# Designing a minibinder for Pseudomonas TonB

The target is the energy transducer TonB from Pseudomonas.

Target sequence: PQPPKPVEKKPEPPKEKPSEEPPSDTPPTQAPPQKSAQPSPGPSPQQLAAKASWEGTLLAHLQKYKKYPPGAQARGKEGLNRLKFVVDAEGNVLSYELVGLSGNADLDRATLDMIRRAQPLPKPPADMVKSGSIEIVAPFVYNIEKRRR

Starting binder: GSEEEEEEREELKEVAERIKRLLKMMEKTGIKNPNEISYVLYINADDNELMQKFFMDLLEKAYKSGKDLTIDDIKEALAEFEKEIEEAEED

In silico complex, binder last:
Amino acid sequence: PQPPKPVEKKPEPPKEKPSEEPPSDTPPTQAPPQKSAQPSPGPSPQQLAAKASWEGTLLAHLQKYKKYPPGAQARGKEGLNRLKFVVDAEGNVLSYELVGLSGNADLDRATLDMIRRAQPLPKPPADMVKSGSIEIVAPFVYNIEKRRR
Amino acid sequence: GSEEEEEEREELKEVAERIKRLLKMMEKTGIKNPNEISYVLYINADDNELMQKFFMDLLEKAYKSGKDLTIDDIKEALAEFEKEIEEAEED
Repeated sequence: PQPPKPVEKKPEPPKEKPSEEPPSDTPPTQAPPQKSAQPSPGPSPQQLAAKASWEGTLLAHLQKYKKYPPGAQARGKEGLNRLKFVVDAEGNVLSYELVGLSGNADLDRATLDMIRRAQPLPKPPADMVKSGSIEIVAPFVYNIEKRRR
Repeated sequence: GSEEEEEEREELKEVAERIKRLLKMMEKTGIKNPNEISYVLYINADDNELMQKFFMDLLEKAYKSGKDLTIDDIKEALAEFEKEIEEAEED
């Protein structure tokens, strides 16, 4: 290999202490450019409202496609399953799977059918999808309510 | 009027019972993630403004304290809520 020519002798360390320094053009140690780090996510009322608004919109959207299976409902089957799904910035579901089962196969199938039909989902706020997508684990509750109001 | 007070107490008791049922289901299924807790409350609030207010107050308190919402936080708030109902009945 061809080594490049090192050019100069080492600079000598300065030993003079003139205290009168103008402001230097070179910052002493510049932090690397911030690539992704959030300084502190001090949540604000506006951020809380935006999160709550998107969550409300998402739940309202999913409710349109959530169906209590009539056979399970008639037999009084209740439960809670947990669906993991990955959403991109456009609201598309990139993947989904149950990570918690309800104990009733009809209820579990209902949740899988729901997420397939509900695509695309409302777009998440930009802060939630900075990496291009966000993974969500959401519980879906199937309860029998007998009271009317 | 005492009729209005009786109806308000009955509504408060119904809300407390619904929250208790949700807590039991969350404990049974091992839900501990604060976001999942929020989703369960939202899904089961229907159009009930008292439940929604209860949940929003919890979220706001957790936000101001910098702590994640936990099931224990809900239990503490529910116990305080039930205590207020019982005190109204005694007076």

Every structure and binding effect here comes from computation, not measurement.

## The binder's second and third helices

The first design changes E to V at position 36 and V to I at 40, in the binder's helix 2, and Y to F at 63, in helix 3. The starting binder, our parent sequence, has no reliable placement on the target, so its contacts are unknown. This design is predicted to underperform it, and its own placement is uncertain too.

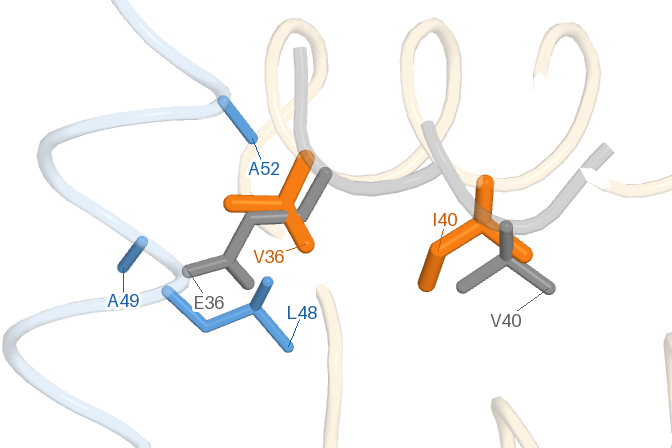
E to V at 36 and V to I at 40 near target L48, A49 and A52, with old side chains gray, new ones orange and target residues blue. Each close-up shows one of several predicted models, with close polar atoms joined by dashes; the text goes by what most predictions agree on, which may be fewer bonds.

Next come E to L at position 36, Y to Q at 39 and Y to A at 63. Predicted binding verdict: worsened. Again there are no trustworthy contacts to explain why.

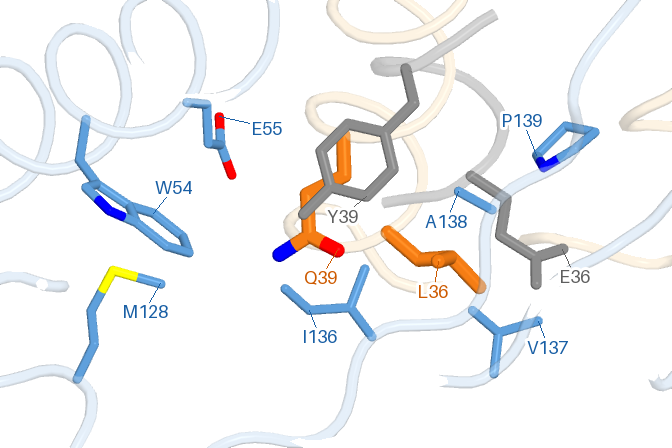
Y to Q at 39 and E to L at 36, near target W54, E55 and P139.

E to D at position 36 keeps the charge but shortens the side chain. The change seems to hurt predicted binding, and the pose remains unresolved.

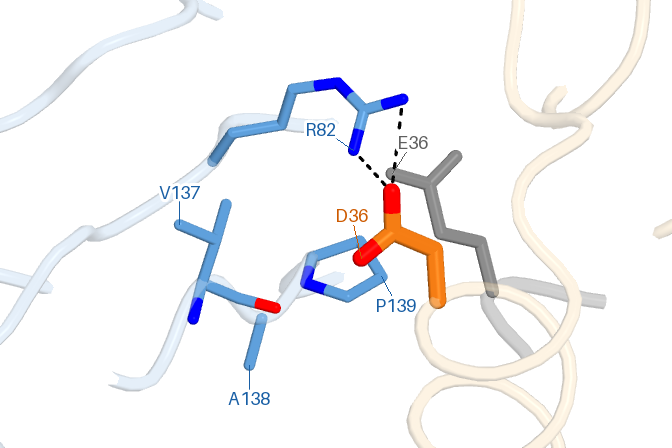
E to D at 36, near target R82, V137 and P139.

## Helix 1 and its neighbors

This design combines L to E at position 22 and M to L at 25, in helix 1, with V to P at 40. It is expected to bind less well than the parent sequence. Proline can disrupt a helix, but with no dependable pose that is only a guess.

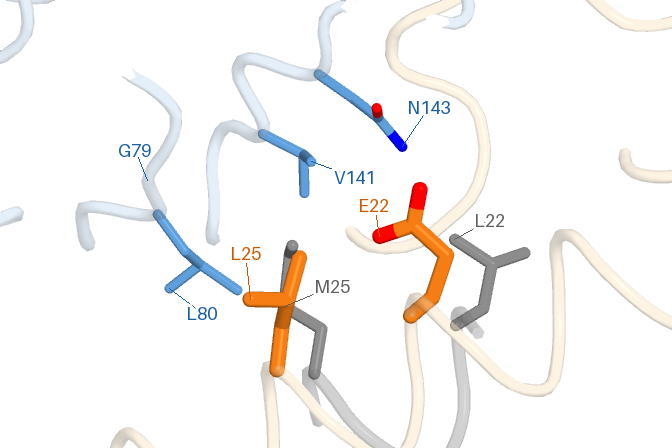
M to L at 25 and L to E at 22, near target L80, V141 and N143.

E to M at position 14, R to M at 21 and E to F at 36 replace charges with hydrophobic groups. The computed verdict is weaker binding, still without a clear docking site.

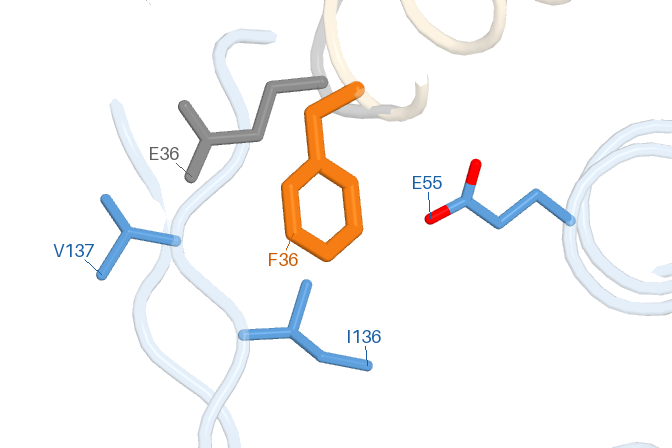
E to F at 36, near target E55, I136 and V137.

Y to A at position 39 removes an aromatic ring from helix 2. This appears to harm modelled binding and leaves the placement in doubt. The starting binder is still the parent sequence.

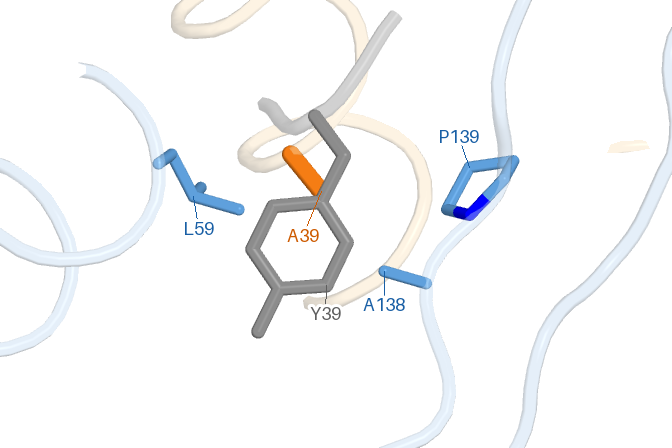
Y to A at 39, near target L59, A138 and P139.

R to N at position 18 puts a short, neutral side chain in helix 1. This design is predicted to outperform the parent sequence, and replaces it. A credible pose emerges, with N18 resting against the target's E145 and hydrogen bonding to its K146 backbone. An amide probably suits this spot better than arginine because the target's tail is already rich in positive charge.

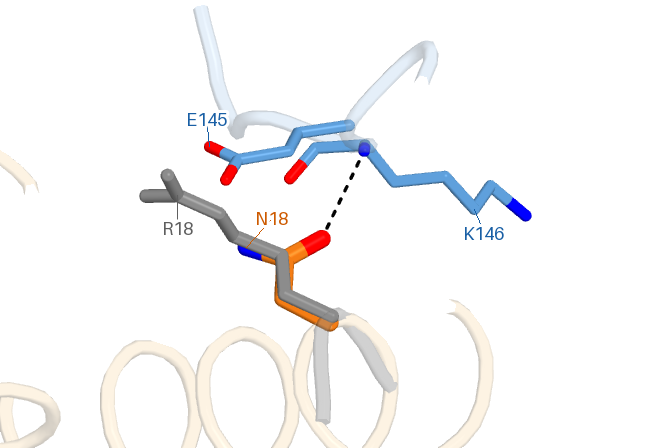
R to N at 18, near target E145 and K146.

Now come R to A at position 21, G to Y at 30 and Y to F at 42. R21 grazes target N143, I144 and K146, and the loop residue G30 brushes target R82. Y42 lies against target E55, G56 and L59 and hydrogen bonds to the A52 backbone. Predicted verdict: much worse. The pose becomes unreliable, and no one substitution can be blamed.

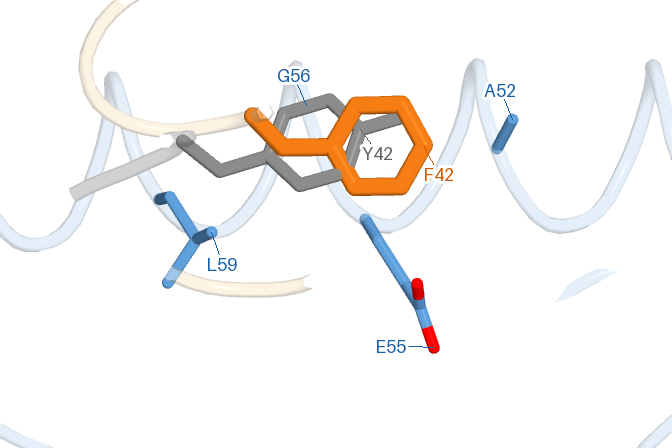
Y to F at 42, near target A52, E55, G56 and L59.

The next design makes E to M at position 14, L to M at 22, D to K at 46 and D to E at 47. E14 lies along target R147 and R148, bonding to the latter's backbone, and L22 meets target V141. D46 has no lasting contact, while D47 skims target Q63. The set seems to weaken computed binding, and the placement turns uncertain. Losing an acid beside the target's arginines may contribute.

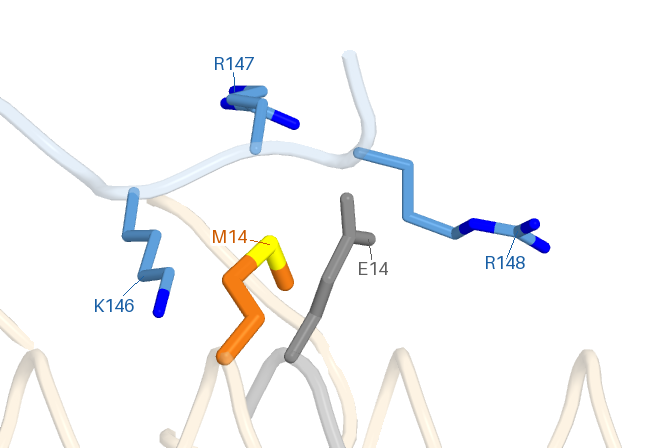
E to M at 14, near target K146, R147 and R148.

E to D at position 14 and R to K at 21 preserve both charges where helix 1 meets the target's tail. This binder is expected to beat the parent sequence, and both substitutions carry forward. D14 sits against target K146. K21 forms a salt bridge with target E78, leans on N143 and hydrogen bonds to the I144 backbone. Lysine may simply fit here better than arginine, though the substitutions aren't tested apart.

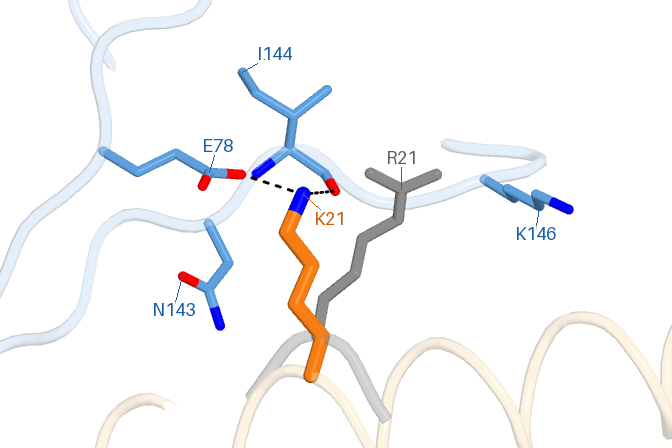
R to K at 21, near target E78, N143, I144 and K146.

## Around the target's strands

M to R at position 25 comes with E to L at 60. M25 covers target E78, G79 and L80, while E60 makes no consistent contact. Modelled binding verdict: steady, so the parent sequence stays. R25 covers the same patch, adding a salt bridge to target E78 and a hydrogen bond to N143; L60 stays clear. The cost of shedding water may cancel what the new bonds offer.

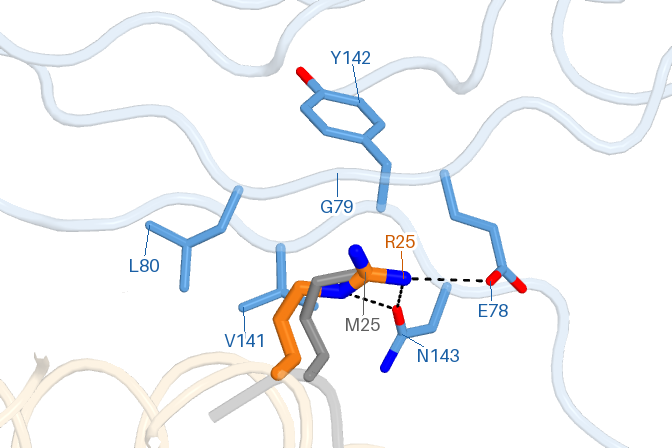
M to R at 25, near target E78, L80 and N143.

Next are T to Q at position 29, Y to M at 42, I to Q at 43 and D to Q at 47. T29 touches target L80 and bonds to R82 through its own backbone. Y42 rests on target G56 and L59, I43 on L59 and F140, and D47 has no stable partner. Together the substitutions seem to help predicted binding, and all are kept.

The pose shifts. Q29 hydrogen bonds to the target backbone at L80 and L101. Q43 does so at P139 and V141, also bonding to K66 and lying against F140. Q47 reaches target N143 and E145, while M42 only grazes L59. Glutamine both donates and accepts hydrogen bonds, which likely suits the exposed backbone of these strands.

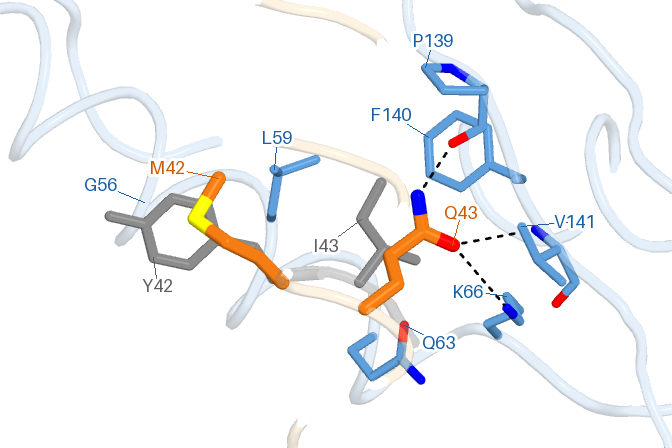
I to Q at 43 and Y to M at 42, near target L59, K66, P139 and V141.

The following design has I to V at position 31, Y to R at 39 and M to F at 42. The loop residue I31 nestles against target L80, R82 and P139. Y39 spans target E55, L59, A138 and P139, hydrogen bonding to E55, and M42 skims L59. This binder is predicted to fall far below the parent sequence. V31 retains only target L80, F42 makes no steady contact, and Q29 loses part of its hold. R39 pairs with target E55 but approaches the positive K51, so repulsion may compound the poorer packing.

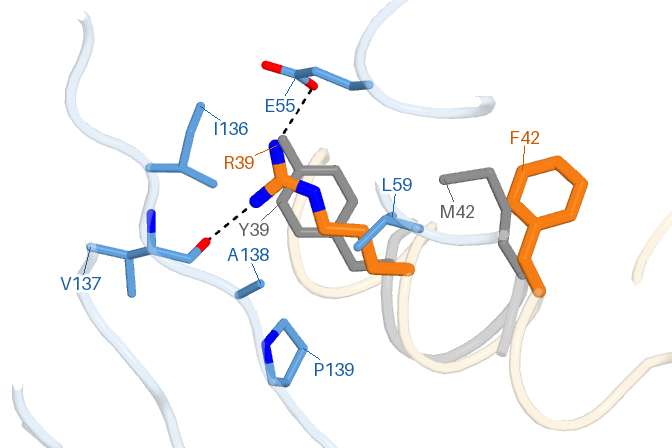
Y to R at 39 and M to F at 42, near target E55, L59 and P139.

Another design takes I to L at position 31, E to W at 36 and N to S at 44. Next to I31's patch, E36 forms a salt bridge with target R82 and touches P139; N44 brushes target V141 and N143. Computed verdict: binding worsens. W36 spreads over target E55, L59 and P139, and the S44 backbone bonds to N143. But the salt bridge goes, L31 keeps only target P139, and K21 and Y39 lose hydrogen bonds. These losses plausibly outweigh the added surface.

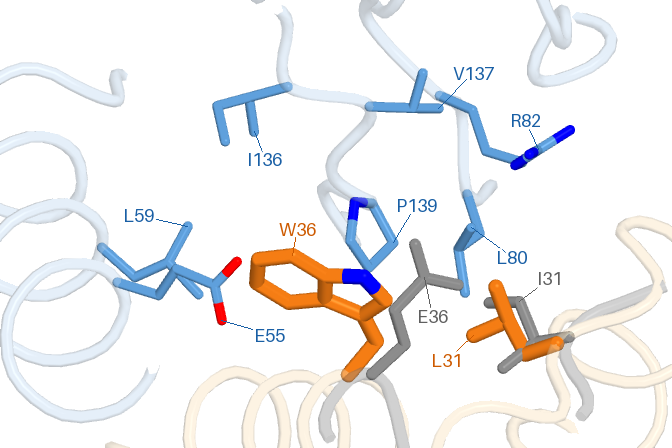
E to W at 36 and I to L at 31, near target L59, L80, R82 and P139.

I to L at position 31 returns, with L to F at 22, where leucine meets target V141, and E to H at 36, the partner of target R82. The combination appears to hurt modelled binding. F22 moves to target N143, H36 bonds to the V137 backbone, and L31 hardly reaches its patch. Glutamate's charge and isoleucine's shape again look hard to replace.

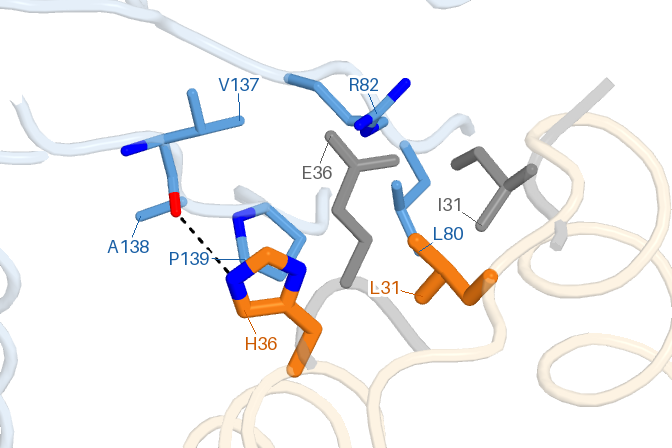
E to H at 36 and I to L at 31, near target R82, V137 and P139.

## Along the target's helix

This design makes Y to M at position 39, D to M at 46 and N to S at 48. Y39 spans target E55, L59, A138 and P139, D46 has no regular partner, and the loop residue N48 skims target E145. It is predicted to outperform the parent sequence, and takes its place. M39 covers tyrosine's patch without the hydrogen bond, M46 settles on target L59 and A60, and S48 hydrogen bonds to E145. Flexible, nonpolar methionines probably mold well around the target's L59, though serine may share the credit.

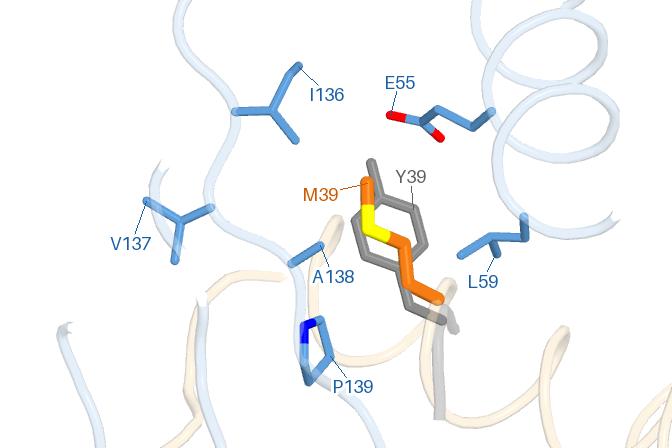
Y to M at 39, near target E55, L59, A138 and P139.

N to W at position 35 and Q to F at 47 add rings to helix 2. N35 grazes target E55, and Q47 now rests on target Q63. Expected binding verdict: worsened. W35 bonds to target E55 and covers I136 and A138, while F47 reaches E145 and R147. Yet D14 loses target R148 and N18 loses E145, suggesting that the added bulk loosens helix 1's hold on the tail.

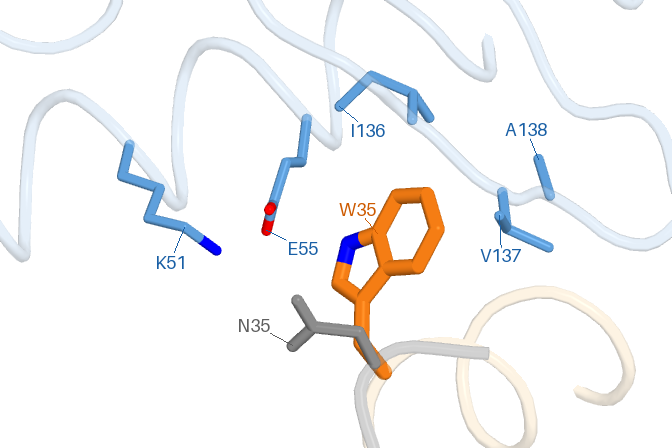
N to W at 35, near target E55, I136 and A138.

Then come L to I at position 22, N to S at 35 and Y to R at 63. L22 lies against target V141, N35 skims E55, and Y63 brushes P45 and A49. The changes seem to help predicted binding, and are kept. I22 shifts to target N143, S35 hydrogen bonds to E55, and R63 has no lasting contact. Serine may supply that bond without tryptophan's crowding, but its contribution isn't isolated.

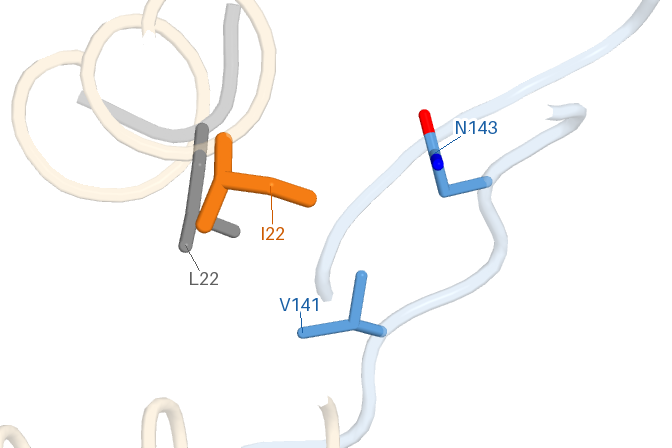
L to I at 22, near target V141 and N143.

## The whole interface

That last design is the best overall, predicted to bind far better than the start and with a confidently modelled interface.

Final binder: GSEEEEEEREELKDVAENIKKILKMMEKQGIKNPSEISMVLMQNAMQSELMQKFFMDLLEKARKSGKDLTIDDIKEALAEFEKEIEEAEED

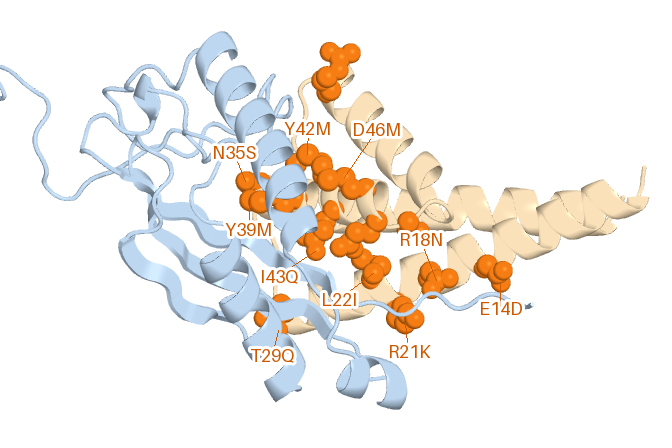
The final complex, with the target pale blue, the binder pale orange and side chains that differ from the start as orange spheres.

Against the target's basic tail, the predictions favor acids at binder positions 10, 14 and 17, which pair with target R148. They also favor asparagine at 18, the only gain traced to a single substitution, and lysine at 21 for target E78.

Along the target's strands, they favor glutamines at binder positions 29 and 43 for backbone hydrogen bonds, isoleucines at 22 and 31, a long side chain at 25, and glutamate at 36 for target R82. Methionines at binder positions 39, 42 and 46 surround target L59. Serines at 35 and 48 and glutamine at 47 bond to target E55, E145 and K66, respectively.

The predictions lean against replacing binder E36 or I31, removing the charge at 14 or 21, arginine at 39, phenylalanine at 42, and bulky rings at 22, 35 or 47. Most of those substitutions come in groups, so each warning is tentative.